Student: The binder covers a patch of helices and loops on a LacI regulatory protein from Betaproteobacteria.

The target is MTISEPRWLVLLRAEAGRTSIQAVATRIGYSRTGVSLVLAGKYPGKTDRIAKAALQALEEAVDCPYLGQPLAGHECRANAMAKTPTHNPMKLSLWRACQQCIHNPKFGGSNA

The starting minibinder, our first baseline, is PPYYGLSDPDDAEALFEYVQDEYEDNGRNDDLLRRHVERGIRGMGFTGVNPDEFARAFRERLAA

This is the structural model for those sequences.
């Protein structure tokens, strides 16, 4: 990688490339023009609110293969990183699945 | 002009987003609003935008 970009911008760029600038703008709640300017490095304002929206939307949904449904990104991380939940059989089964899952942060899941 | 002098509604929305963030960051000070609009117009490279009309539109959005 020839440049160092913050994570929110890497995710925004990847999703825009996967779908479109219009689609990712709609998804994070910003205008197409605003996102286009951010991706071009030409947005004249502060990007901290855009960055937060991008992280929340683009890290938010993980297709959980065990549950067969999307999870918020913070929920996925919480499940995977929890202490072993020995007093709840349903949580234990999920936790075991997460230890082998490509989305688990310990395997660099956001990189896969 | 249908979008305060901008031909693309997405350009107008980008300017609203910029002005909203600057307004919030500066204590929601109405005396600074026109300046935020002018800086956004210049920074995004827009032409033909009336800052007073855009500022009025922004105030209407705040009331809605």

What does that patch offer?

Tutor: Positive charges at R32, K46 and R49, polar groups at Y30, S31 and T33, and a nonpolar surface around L37, Y43 and P44. Every structure here, and every gain, loss or tie, is computed rather than measured.

Student: In the binder, D8 forms a salt bridge with target R32, and Y18 rests against Y43, P44 and G45. Is binding predicted to survive D8Y and Y18W intact?

Tutor: No, it weakens sharply. Y8 has no lasting contact, and W18 loses Y43. Either loss could be responsible.

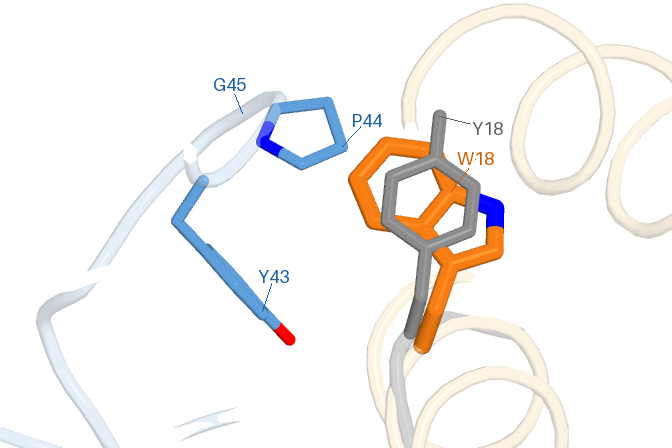
Y18W beside target Y43, P44 and G45, with old side chains gray, new ones orange and target residues blue. Only one of the repeated predictions is pictured each time, with dashes for its possible hydrogen bonds; the description keeps to bonds found in a majority of the models.

Student: D11 hydrogen-bonds to target T33, and D21 pairs with R49. What would you expect from D11E, Y18H and D21E?

Tutor: Probably weaker binding. E11 only grazes T33, H18 keeps just P44, and E21 trades its salt bridge for a hydrogen bond to Y30. Binder D10 gains hydrogen bonds, apparently too little compensation.

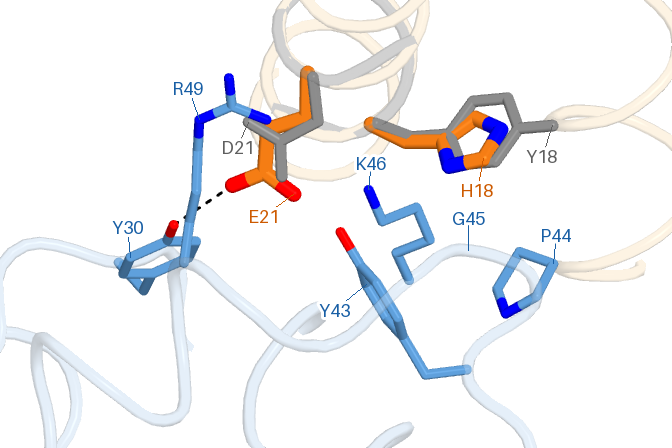
D21E and Y18H near target Y30, P44 and R49.

Student: A14 sits against target T33, and E24 skims R49. Would A14Y with E24W strengthen predicted binding?

Tutor: No, it would weaken greatly. Both rings add contacts, but binder D11 loses its backbone hydrogen bond to T33, and binder M44 leaves Y43 and P44. The extra bulk may displace its neighbors.

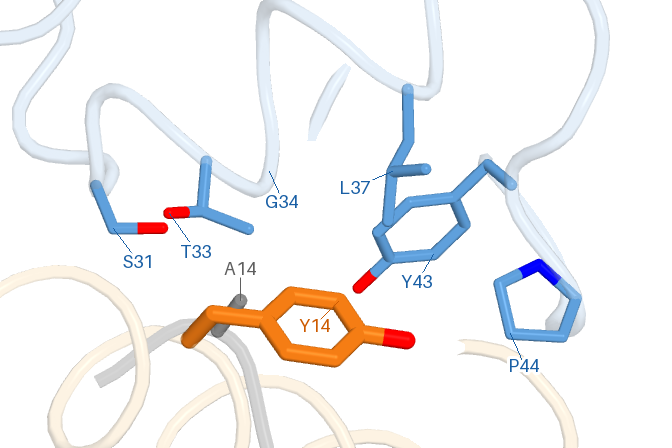
A14Y among target T33, G34, L37, Y43 and P44.

Student: E17 lies against target Y30 and hydrogen-bonds to S31. Good or bad for predicted binding: E17M with Y18I?

Tutor: Very bad. No reliable pose emerges, so contacts cannot explain it, though methionine is ill suited to replace those hydrogen bonds.

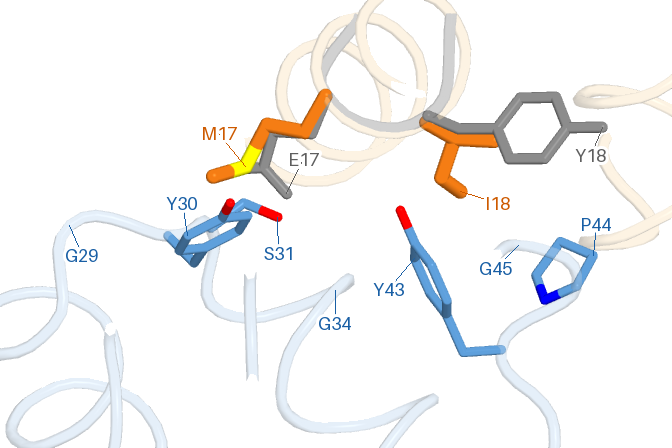
E17M and Y18I, overlaid on the baseline pose, near target Y30, S31 and Y43.

Student: Binder M44 nestles against target L37, Y43 and P44. Does modelled binding survive M44W plus D11N, at the T33 contact?

Tutor: No, it drops steeply. W44 keeps all those partners, while N11 holds T33 but loses the backbone bond. That loss or tryptophan's size might be the cause.

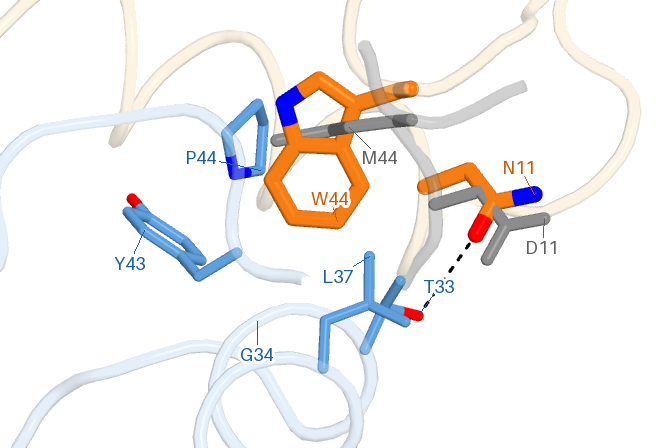
M44W and D11N beside target T33, L37, Y43 and P44.

Student: E13 brushes target S31, and D25 pairs with K46 and R49. What do you expect from E13L and D25A alongside D11N?

Tutor: Probably much weaker binding. L13 settles against S31, but A25 forms no salt bridges and N11 again lacks the backbone bond. Removing three acids plausibly suits this positive surface poorly.

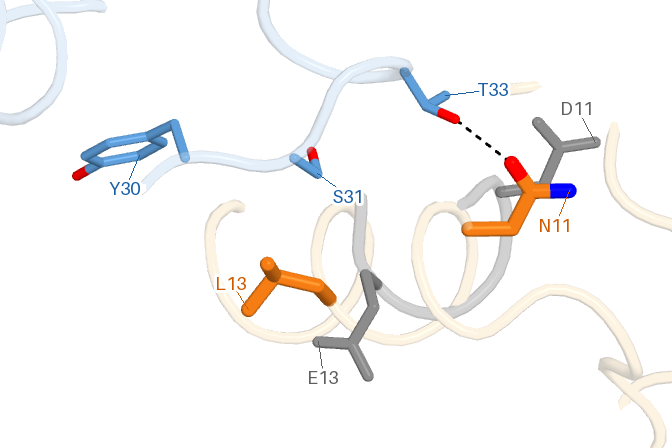
D11N and E13L near target Y30, S31 and T33.

Student: Binder V49 and E53 make no stable target contact. Would V49A and E53A, with E17D at the S31 contact, improve predicted binding?

Tutor: No, it would weaken. D17 keeps Y30 and the S31 backbone but loses the other S31 hydrogen bond, perhaps through shorter reach. Binder D21 gains one to Y30.

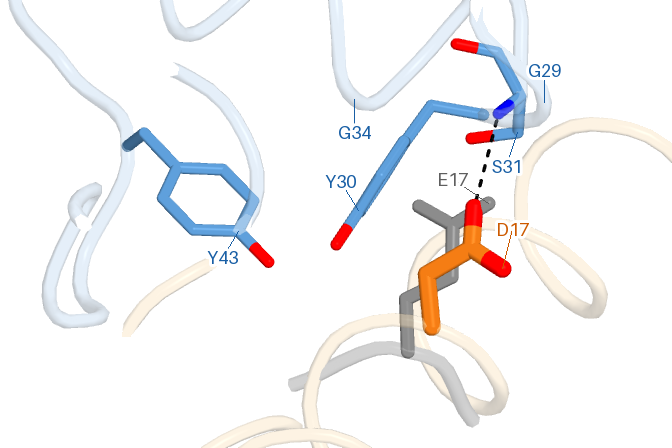
E17D beside target Y30 and S31.

Student: E13 and E17 face target S31, and D21 faces R49. Good or bad in the predictions: E13R, E17R and D21Q?

Tutor: Very bad. R17 hydrogen-bonds to G29 and Y30 instead of S31, and Q21 loses the salt bridge. Added positive charge probably works against an already positive patch.

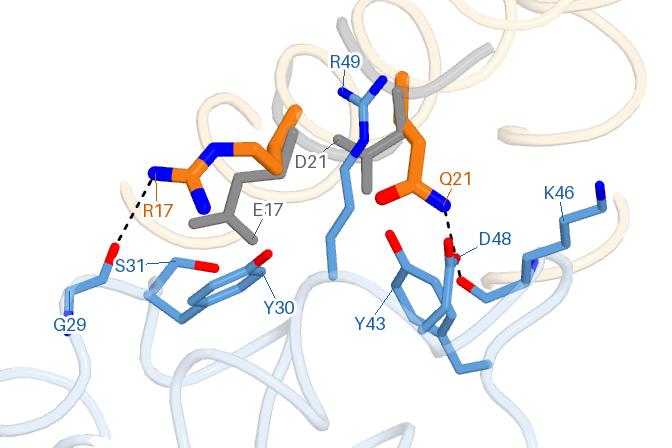
E17R and D21Q near target G29, Y30, S31 and R49.

Student: Is binding predicted to withstand A14I, at target T33, together with D25Y, at K46 and R49?

Tutor: No, it falls heavily, with no trustworthy pose. Crowding at 14 and lost charge at 25 are both possible explanations.

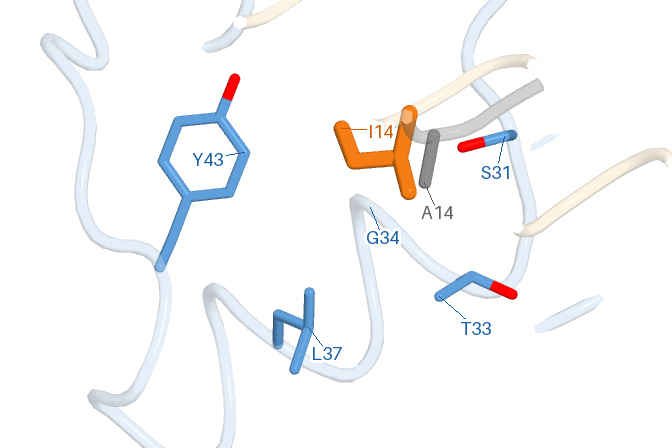
A14I near target S31, T33 and L37.

Student: What would you expect from just E17D, at target Y30 and S31, and the noncontacting E53A?

Tutor: Probably weaker binding. D17 again loses a hydrogen bond to S31, and A53 touches nothing. The earlier decline evidently does not require V49A.

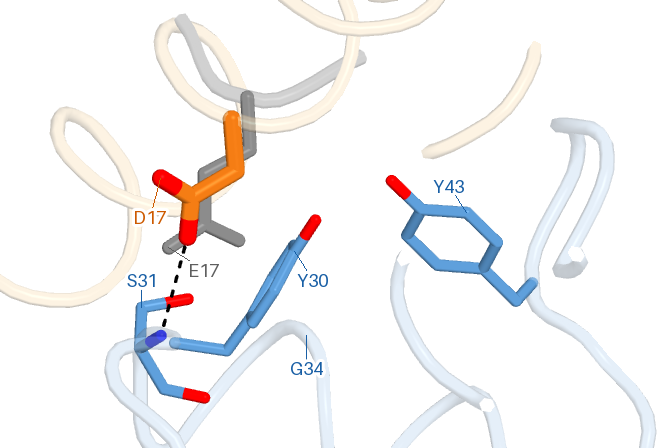
E17D with target Y30, S31, G34 and Y43.

Student: Binder N29 and N50 are loop residues without lasting target contacts. Would N29S, N50S and E53A strengthen modelled binding?

Tutor: No, it would stay about the same, and the baseline stands. None gains a contact. This suggests E17D, rather than E53A, costs the previous mutant.

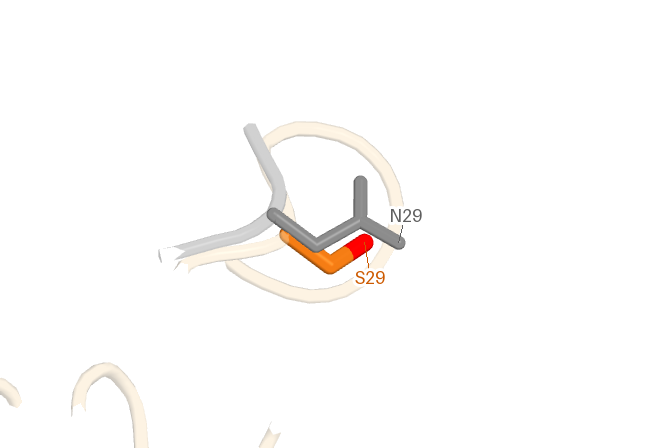
N29S, with no target residue close enough to draw.

Student: E22 grazes target K46, and binder M44 covers L37, Y43 and P44. Good or bad for predicted binding: E22S with M44F?

Tutor: Good, and both mutations enter the baseline. S22 makes no stable contact, while F44 keeps all of methionine's partners. A rigid ring smaller than tryptophan may fit this nonpolar spot well, though E22S could contribute.

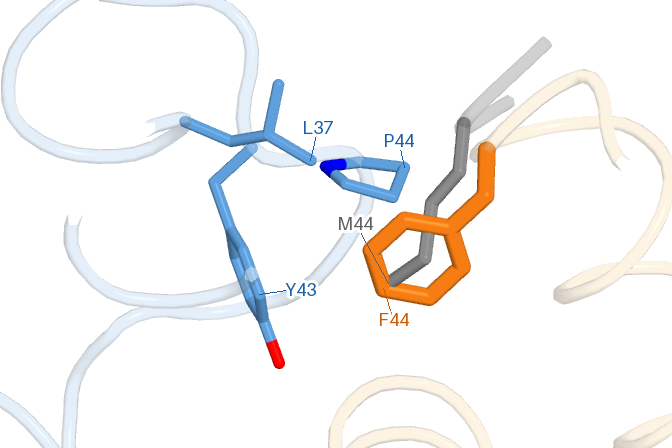
M44F against target L37, Y43 and P44.

Student: D8 pairs with target R32, Y18 now touches P44 and G45, and binder G43 skims P44. Does predicted binding survive D8W, Y18N and G43I?

Tutor: No, it weakens drastically, and the pose is uncertain. The mutant removes an acid and a packing ring while enlarging a glycine, so the cause is unresolved.

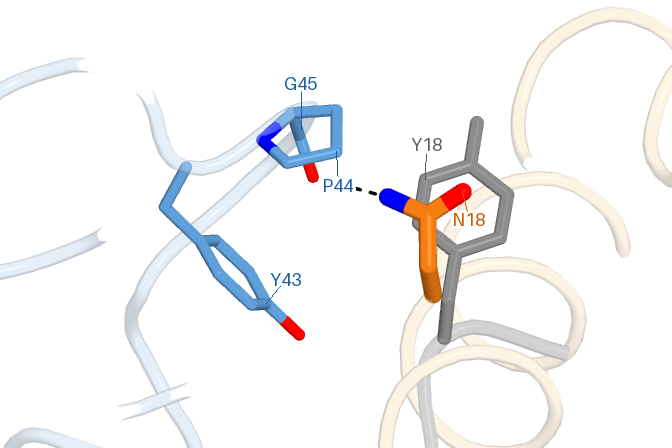
Y18N beside target Y43, P44 and G45.

Student: What do you expect from D11S, at the hydrogen bonds to target T33, and E13V, at the edge of S31?

Tutor: Probably far weaker binding. V13 leans on S31, but S11 scarcely reaches T33, and binder D8 and D10 both lose their salt bridges to R32. D11 may help position that whole acidic cluster.

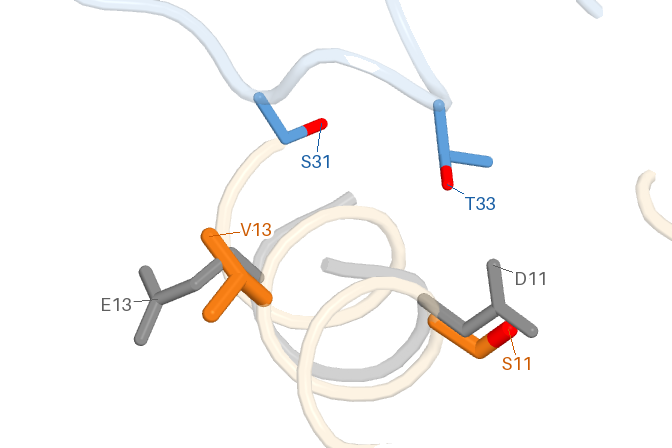
D11S and E13V near target S31 and T33.

Student: D10 grips target R32 and T33, E17 holds S31, and F44 covers the nonpolar spot. Would D10E, E17P and F44K strengthen predicted binding?

Tutor: No, it would weaken severely, leaving no dependable pose. Proline may distort the first helix, and lysine would put a charge against nonpolar residues.

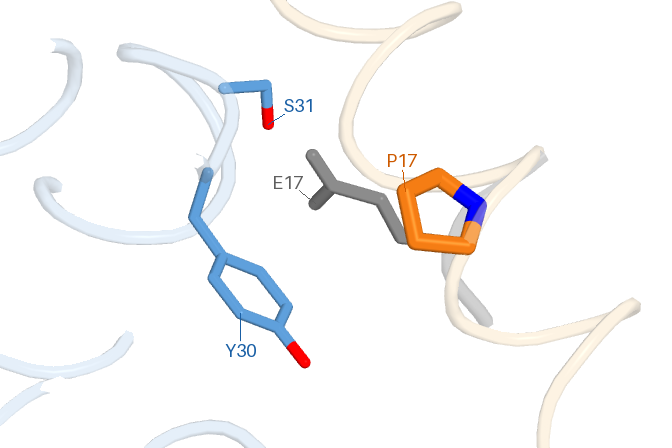
E17P, overlaid on the baseline pose, near target Y30 and S31.

Student: D8 pairs with target R32, E17 bonds to S31, and E24 brushes R49. Good or bad in the predictions: D8E, E17D and E24D?

Tutor: Good, so all three join the baseline. E8 retains R32, D17 keeps Y30 and the S31 backbone, and D24 still just brushes R49. Binder A14 gains a backbone hydrogen bond to S31, and D21 bonds to and packs against Y30. Meanwhile D10 loses packing on R32, D11 its backbone bond, and D25 its bridge to K46. Since earlier E17D mutants fare worse, the gain presumably depends on the surrounding mutations.

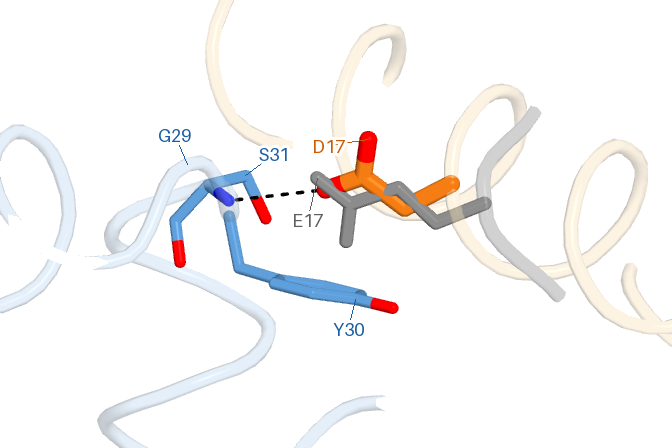
E17D beside target G29, Y30 and S31.

Student: E8 now pairs with target R32, and D17 bonds to the S31 backbone. Does modelled binding survive E8Y and D17I?

Tutor: No, it weakens greatly. Y8 has no lasting contact, and I17 keeps only packing on Y30. Binder E13 moves against S31, but that seems a poor exchange for both polar links.

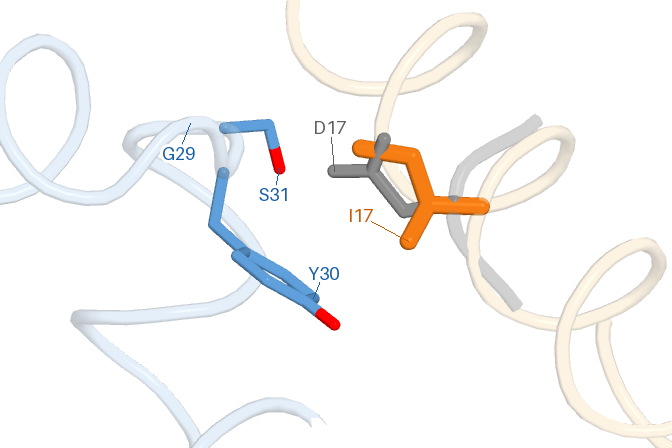
D17I beside target G29, Y30 and S31.

Student: Which design comes out best overall?

Tutor: The one carrying D8E, E17D, E22S, E24D and M44F. It has a confident modelled interface and better predicted binding than the start.

Its sequence is PPYYGLSEPDDAEALFDYVQDSYDDNGRNDDLLRRHVERGIRGFGFTGVNPDEFARAFRERLAA

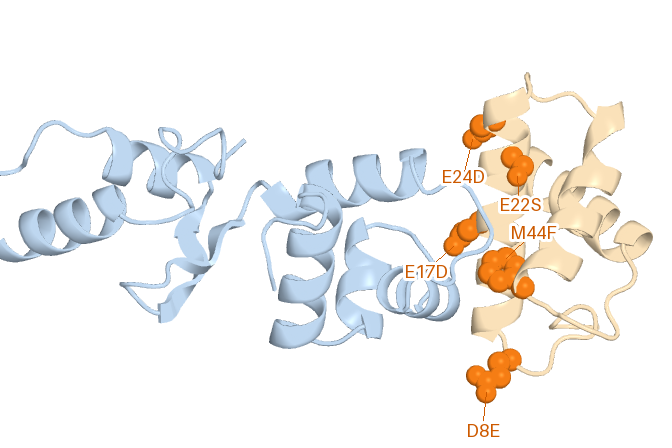
The final complex, target pale blue and binder pale orange, with changed side chains as orange spheres.

Student: So what does this target want?

Tutor: The predictions favor acids along the binder's first helix and the loop before it: E8 and D10 for target R32, D11 for T33, aspartate or glutamate at 17 for S31, depending on context, and D21 and D25 toward Y30 and R49. They also favor a small A14, tyrosine at 18, and phenylalanine at 44 against L37, Y43 and P44.

These mutations all come in groups, so individual credit is tentative. Still, the predictions argue against swapping those acids for neutral or positive residues, enlarging position 14, replacing D11 or Y18, and putting proline in the helix or charge on the nonpolar spot.